Designing a minibinder against 8-oxo-dGTP diphosphatase

A histidine set in a loop, just after a tyrosine and a proline, marked the binding site on the target, 8-oxo-dGTP diphosphatase from Tepidimonas taiwanensis. The 63-residue starting binder met this site with its first and fourth helices. Every structure and binding effect described here was computed, not measured.

Target sequence: MSGSAIGRRRPLHEGMRSPTEVLTVDPASDVLIVHPEQPRVGDRRLIDVAVGIVWDGQGRFLLTTRPPGKAYAGYWEFPGGKLEAGETVAQALTRELHEEIGIDVHAVQPWREWVVDYPHARVRLHVGCVWDWSGALHMREGQQSAWQHLPVNVSPVLPGTVPILEALGHARDMRAFPMTRPPTQG

Starting binder: QLTMAELINKIATAVENPDGKEEYEKMIEELEKVDGKSAARLKKFEFTEEGRKKLMEELEKFV

A model of the two together, with the target as the first chain:
């Protein structure tokens, strides 16, 4: 007799998942694929996007809204953008965070990847953590910004952001990276 | 009134369907009311087999 019914994971942000959201796992790679609506049929181009968990050093991370003219305009997300040809994730985040929010990134710690299969685009989401940065925030694209703790108090949240927030909640419960600053490299 | 988020995704869904021309046209009309620049970008392409491929490429730019 198993006690496995005990300890079921609770959602960390109630209502973040839409009723139409579907999760699948690619059987070849075990990569989690988030479908904000029904699963899409056919071979679709994969767009690489980098997003940054920017830490304030006081236990908060930054969320910003998607700017006007984008899919999901006004939804809260981690800041970032599309990789350009030949860029690493760190290079893309450094460029995008400077352009969008005005900061100078000094280091990026890679963390996790997800695929998010929106109706308009299939995105491979590369999540990097940004503890080491300087400058002052300047929202340069008409976005709103907010420093957040879990559970977040902003709405609506982009579907691709939901699994990141869930993974952060788990890391918080374990007192683990990326909720803690990584050791300084000697 | 549909939001920008809803419209872009409904348009993408219609474009994936070869028989989706009527729904696509309805959603483009709604998009014109919300964001005329985005509607103009999409209206450059016809709802044909080749045009739908170009429409999907354009829709991806909303990422």
């Amino acid at each position: 007799m198993s006690g496995s019914a005990i300890g079921r994971r609770r959602p960390l942000h109630e209502g973040m998942r839409s009723p139409t959201e579907v999760l699948t796992v690619d059987p070849a790679s075990d990569v989690l694929i988030v479908h904000p609506e029904q699963p899409r049929v056919g071979d679709r181009r994969l767009i690489d996007v980098a997003v940054g968990i920017v830490w304030d050093g006081q236990g908060r991370f930054l969320l910003t809204t998607r700017p006007p003219g984008k899919a999901y305009a006004g939804y809260w997300e981690f800041p970032g953008g599309k990789l350009e040809a030949g860029e690493t994730v760190a290079q893309a985040l450094t460029r995008e965070l400077h352009e969008e929010i005005g900061i100078d990134v000094h280091a990026v710690q890679p963390w996790r990847e997800w695929v998010v299969d929106y109706p308009h685009a299939r995105v491979r989401l590369h999540v990097g953590c940004v503890w080491d940065w300087s400058g002052a925030l300047h929202m340069r694209e008409g976005q709103q910004s907010a420093w957040q703790h879990l559970p977040v108090n902003v709405s609506p949240v982009l579907p691709g952001t939901v699994p990141i927030l869930e993974a952060l909640g788990h890391a918080r419960d374990m007192r683990a990276f990326p909720m803690t600053r990584p050791p300084t490299q000697g | 009134q549909l939001t920008m988020a809803e419209l872009i995704n409904k348009i993408a869904t219609a474009v994936e369907n070869p028989d989706g021309k009527e729904e696509y046209e309805k959603m483009i009309e709604e998009l014109e009311k919300v964001d005329g620049k985005s509607a103009a970008r999409l209206k450059k392409f016809e709802f044909t087999e080749e045009g739908r491929k170009k429409l999907m490429e354009e829709l991806e730019k909303f990422v």

Each mutant was made from, and compared with, the best design so far, called the parent. Changed residues belong to the binder, and their contact partners to the target.

Mutant 1. Ile8, which lay against the target's His120, was changed to Thr, and Glu60, which formed a salt bridge with Arg45 and touched Ile47 and Ala121, to Pro. In short, much worse binding was likely. No reliable complex emerged. Threonine offers less nonpolar surface and proline can disrupt a helix, so either may have contributed.

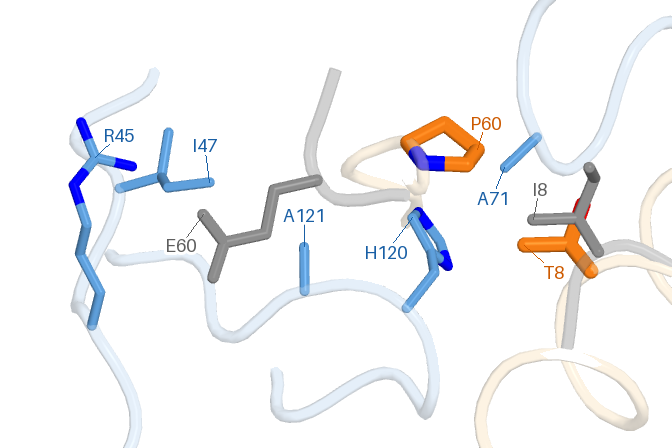
Ile8 to Thr and Glu60 to Pro, overlaid on the parent's pose near target Arg45, Ile47 and His120, with old side chains gray, new ones orange and target residues blue. Here and below, any dashes link polar atoms that lie close in one sampled model; the text goes by what most predictions agree on, which may be fewer bonds.

Mutant 2. Thr13, hydrogen-bonded to Arg40, was changed to Ile, and Glu16, salt-bridged to Arg40 and Arg44, to Gln. Incorporating both was predicted to boost affinity, and this mutant became the parent. Ile13 rested on Pro27, while Gln16 bonded to the backbone of Pro119. Together, these contacts apparently outweighed those with the arginines, whose flexible side chains can make loose partners.

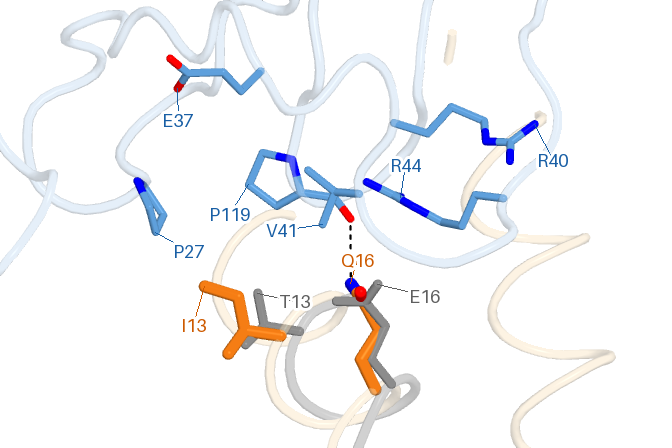
Thr13 to Ile and Glu16 to Gln, near target Pro27, Arg40, Arg44 and Pro119.

Mutant 3. Met4, which grazed Lys70, was changed to Leu, and Leu59, which grazed His120, to Tyr. If tested, this mutant would be expected to fall far behind the parent. Its placement on the target was uncertain, and the slight original contacts did not explain why.

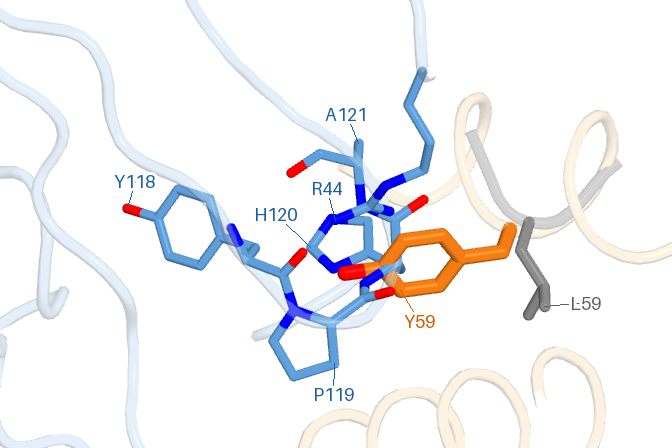
Leu59 to Tyr, overlaid on the parent's pose near target Tyr118 and His120.

Mutant 4. Ile13, resting on Pro27, was changed to Ser, and Leu59, at the edge of His120, to Phe. The short version was a prediction of much weaker binding. Ser13 bonded to Arg40 and Phe59 pressed against His120, but binder Glu60 lost touch with Ala121. Giving up the nonpolar contact with Pro27 may have hurt, as may the bulkier ring.

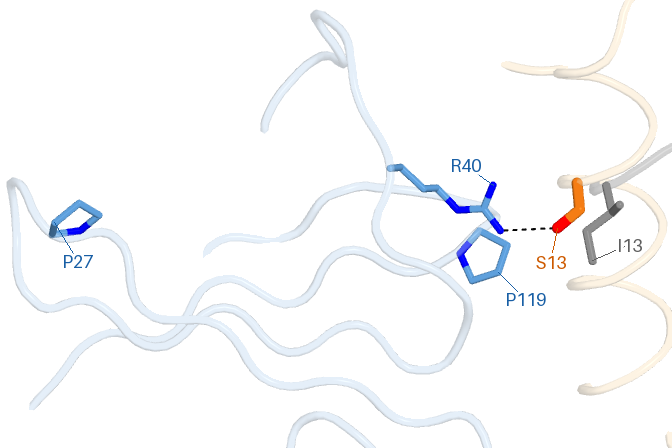
Ile13 to Ser, near target Pro27, Arg40 and Pro119.

Mutant 5. Phe62 to Met altered a residue that touched Ala71 and hydrogen-bonded through its backbone to Arg66 and Ala71. The change left predicted affinity about the same and was not adopted. Met62 kept these contacts and added Lys70, while binder Ile8 slipped off His120. Backbone bonds need no particular side chain, which probably explained the tolerance.

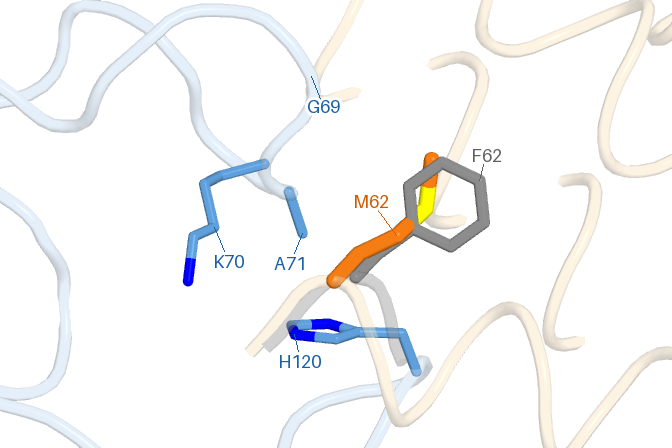
Phe62 to Met, near target Lys70, Ala71 and His120.

Mutant 6. Phe62, with the same contacts to Arg66 and Ala71, was changed to Tyr. In a test, this mutant would be expected to trail the parent. Tyr62 preserved the backbone bonds and touched Gly69, Lys70 and Ala71. Its hydroxyl found no evident partner and may have been costly to shield from water, a cost that Phe and Met avoid.

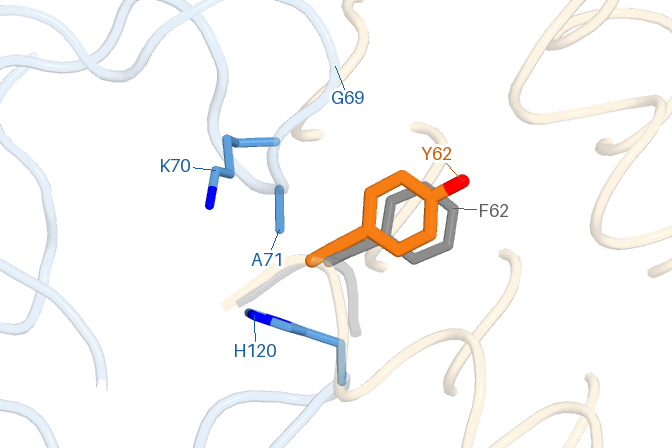
Phe62 to Tyr, near target Gly69, Lys70 and Ala71.

Mutant 7. Ile13, on Pro27, was changed to Val; Met56, brushing Arg44, Pro119 and His120, to Phe; and Lys61, brushing Lys82, to Leu. In brief, far poorer binding was likely. Val13 still touched Pro27, Phe56 lay against Arg44 and His120, Leu61 remained marginal, and binder Ile8 reached Ala71. These contacts did not account for the decline.

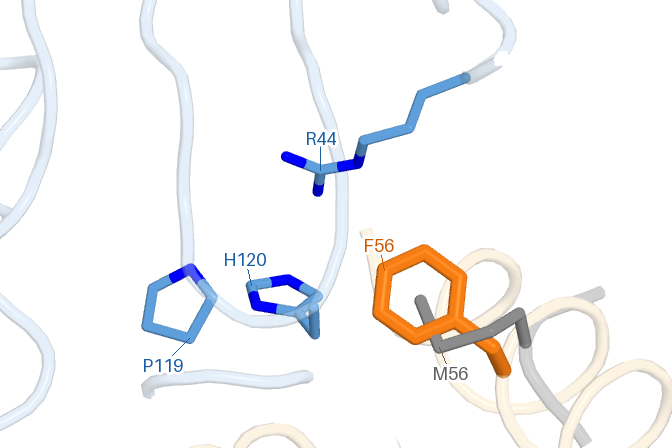
Met56 to Phe, near target Arg44, Pro119 and His120.

Mutant 8. Gln16 to Tyr replaced the residue bonded to the backbone of Pro119. Introducing it was predicted to reduce affinity. Tyr16 touched Val41 and bonded to its backbone instead. Binder Asn9 gained a bond to His120, while Ile13 left Pro27 for Pro39 and Pro119. The ring seemed to draw the first helix toward less useful partners.

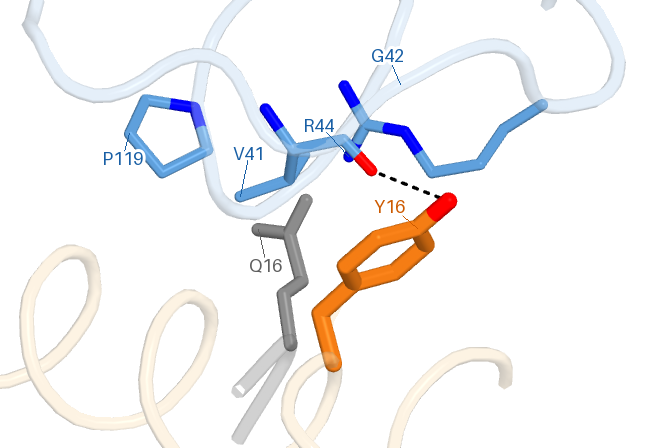
Gln16 to Tyr, near target Val41, Arg44 and Pro119.

Mutant 9. Met4, grazing Lys70, and Met56, grazing Arg44, Pro119 and His120, were both changed to Gln, and Phe62, bonded to Arg66 and Ala71, to Met. If tested, the combination would be expected to finish far ahead, and it became the parent. Gln4 touched Ala73 and bonded to the backbone of Lys70, Tyr72 and Ala73; Gln56 bonded to that of His120. Met62 behaved as before, binder Ile8 moved from His120 to Ala71, and binder Asp35 reached Pro68 and Gly69. Since Met62 alone had been neutral, the gain probably involved one or both glutamines. Their amides can pair with exposed loop backbone far better than methionine can.

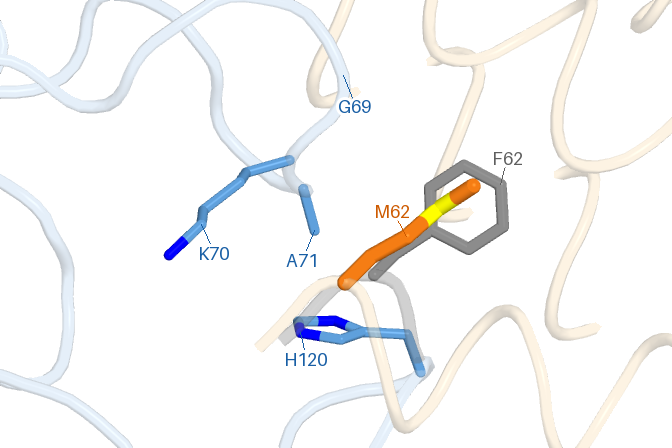
Phe62 to Met, near target Gly69, Lys70, Ala71 and His120.

Mutant 10. Asp35, which touched Pro68 and bonded to the Gly69 backbone, was changed to Arg; Leu59, against His120, to Lys; and Val63, against Val123, to Ile. The prediction, in short, was much worse binding. No dependable pose was found. Added positive charge may have suited this arginine- and lysine-rich site poorly.

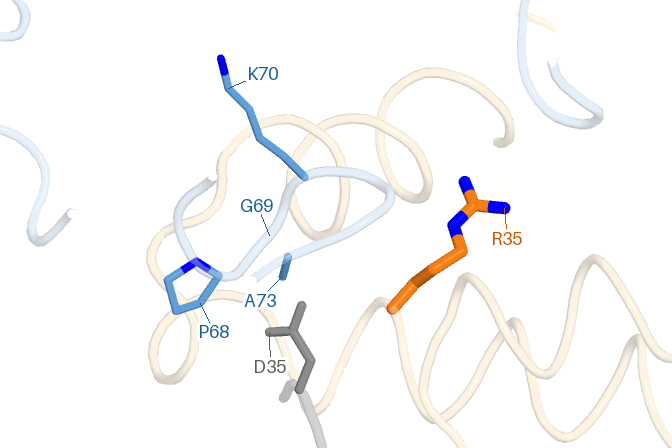
Asp35 to Arg, overlaid on the parent's pose near target Pro68, Gly69 and Lys70.

Mutant 11. Ala5, against Tyr72 and Tyr75, was changed to Val; Asn9, bonded to Tyr72 and touching Pro27 and Pro119, to Trp; and Leu59, against His120, to His. Together they were predicted to cut affinity sharply. The model could not place the binder with confidence. Larger side chains at 5 and 9 may have crowded the target's tyrosines.

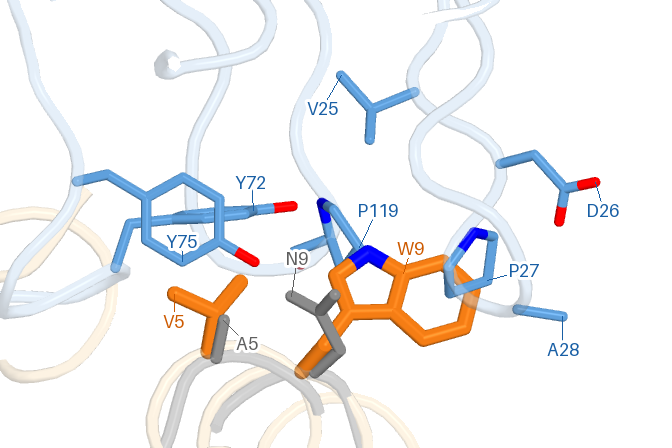
Ala5 to Val and Asn9 to Trp, overlaid on the parent's pose near target Pro27, Tyr72 and Tyr75.

Mutant 12. Asn9, bonded to Tyr72 beside Pro27 and Pro119, was changed to Asp; Leu59, against His120, to Ala; and Glu60, against Ile47 and Ala121, to Gln. A test would be expected to put this mutant far behind the parent. Its pose was unreliable. Aspartate lacks asparagine's hydrogen-bond donor and alanine leaves a gap, but neither effect was isolated.

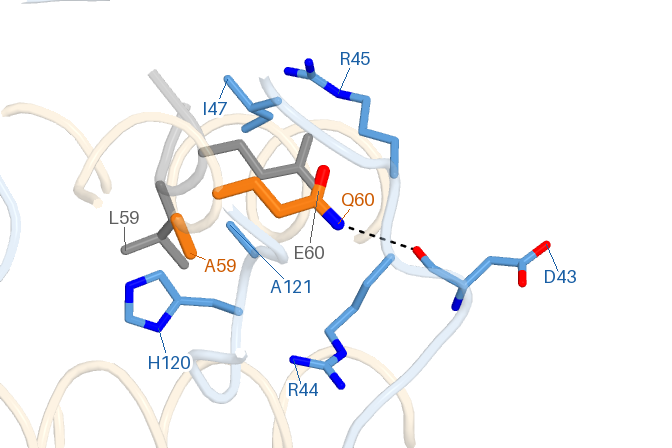
Leu59 to Ala and Glu60 to Gln, near target Arg45, Ile47, His120 and Ala121.

Mutant 13. Ala12 to Gly removed a methyl group that lay against Pro119 and His120. In short, better binding was likely, and this mutant became the parent. Gly12 hardly touched the loop, but binder Ile8 now contacted His120, Asn9 bonded to it, and Ile13 reached Pro119. Gln4 lost its packing against Ala73, and Asp35 its contacts with Pro68 and Gly69. Although glycine usually weakens a helix, here it probably let the neighbors settle closer to the histidine loop.

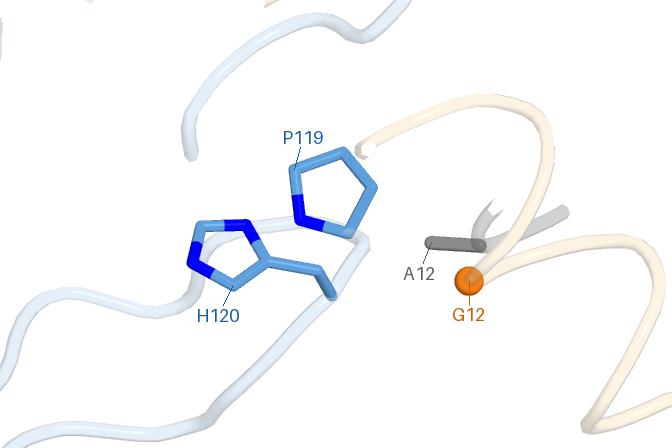
Ala12 to Gly, near target Pro119 and His120.

Mutant 14. Ala5, against Tyr72 and Tyr75, was changed to Leu; Gln56, touching Arg44 and bonded to the His120 backbone, to Phe; and Glu60, against Ile47, to Tyr. Incorporating all three was predicted to lower affinity greatly. No convincing complex formed. Phenylalanine could not keep glutamine's bond, and the added bulk may have hindered docking.

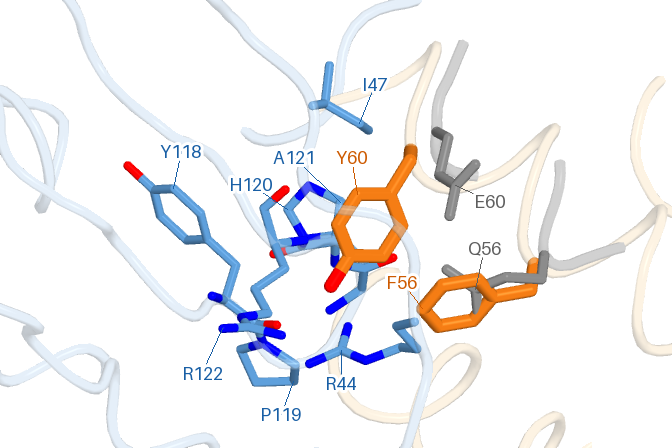
Gln56 to Phe and Glu60 to Tyr, overlaid on the parent's pose near target Arg44, Ile47 and His120.

Mutant 15. Asn9, bonded to Tyr72 and His120, was changed to Tyr; Met62, bonded to Arg66 and Ala71, to Tyr; and Val63, on Val123 and backbone-bonded to Lys70 and Lys82, to Pro. If tested, this mutant would be expected to lag far behind. Its position was unresolved. Tyr62 had already been unfavorable alone, and Tyr9 and Pro63 may have disturbed further hydrogen bonds.

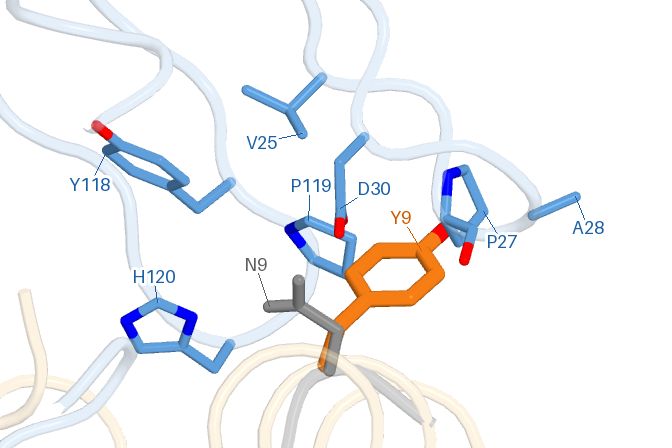
Asn9 to Tyr, overlaid on the parent's pose near target Pro27, Pro119 and His120.

Mutant 16. Lys21 to Glu reversed a charge on the second helix, where there was no lasting target contact. In brief, binding was likely unchanged, and the parent was kept. Glu21 also stayed clear of the target, which probably explained the result, although binder Val63 lost its bond to Lys82.

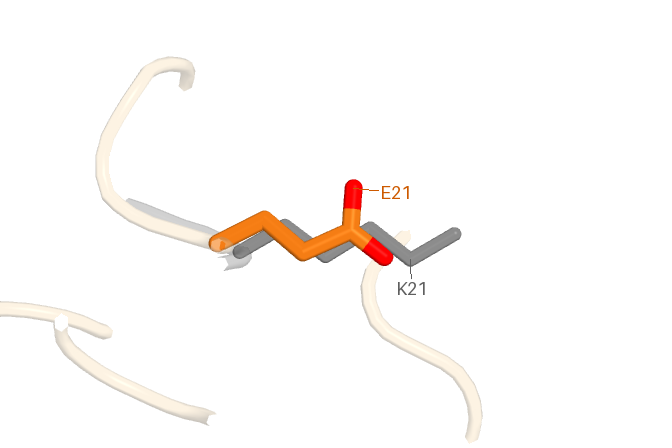
Lys21 to Glu, with no target residue near enough to draw.

Mutant 17. Leu59, grazing His120, was changed to His, and Glu60, against Ile47, to Arg. The pair was predicted to reduce affinity severely. No trustworthy pose remained. Arg60 may have been repelled by the target's Arg45, though His59 could equally have contributed.

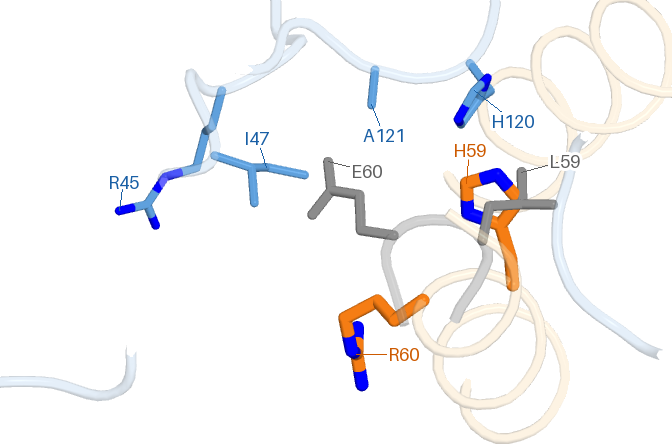
Leu59 to His and Glu60 to Arg, overlaid on the parent's pose near target Arg45, Ile47 and His120.

Mutant 13 was the best design overall, with a confidently modelled interface and far better predicted binding than the start. It carried Gln4, Gly12, Ile13, Gln16, Gln56 and Met62.

Final binder: QLTQAELINKIGIAVQNPDGKEEYEKMIEELEKVDGKSAARLKKFEFTEEGRKKLQEELEKMV

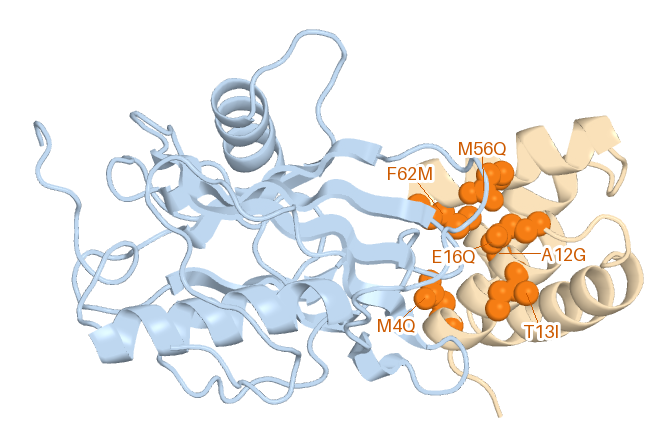
The final complex, with the target pale blue, the binder pale orange and side chains that differ from the start as orange spheres.

The predictions favored a binder that fitted closely against two target loops, Lys70 to Ala73 and Pro119 to His120, and hydrogen-bonded to their backbones. Glutamines at binder positions 4, 16 and 56 supplied such bonds, while Asn9 bridged Tyr72 and His120. Small residues suited positions 5 and 12, and isoleucines at 8 and 13 covered Ala71, His120, Pro27 and Pro119. At the binder's tail, position 62 accepted nonpolar Met or Phe, Val63 rested on Val123, and the backbone engaged Arg66, Lys70, Ala71 and Lys82.

The clearest change to avoid was tyrosine at 16 or 62, each unfavorable alone. Every mutant that replaced Ala5, Asn9, Leu59 or Glu60 also had much worse predicted binding. Those changes always came with others, so the case for keeping these residues was suggestive rather than settled.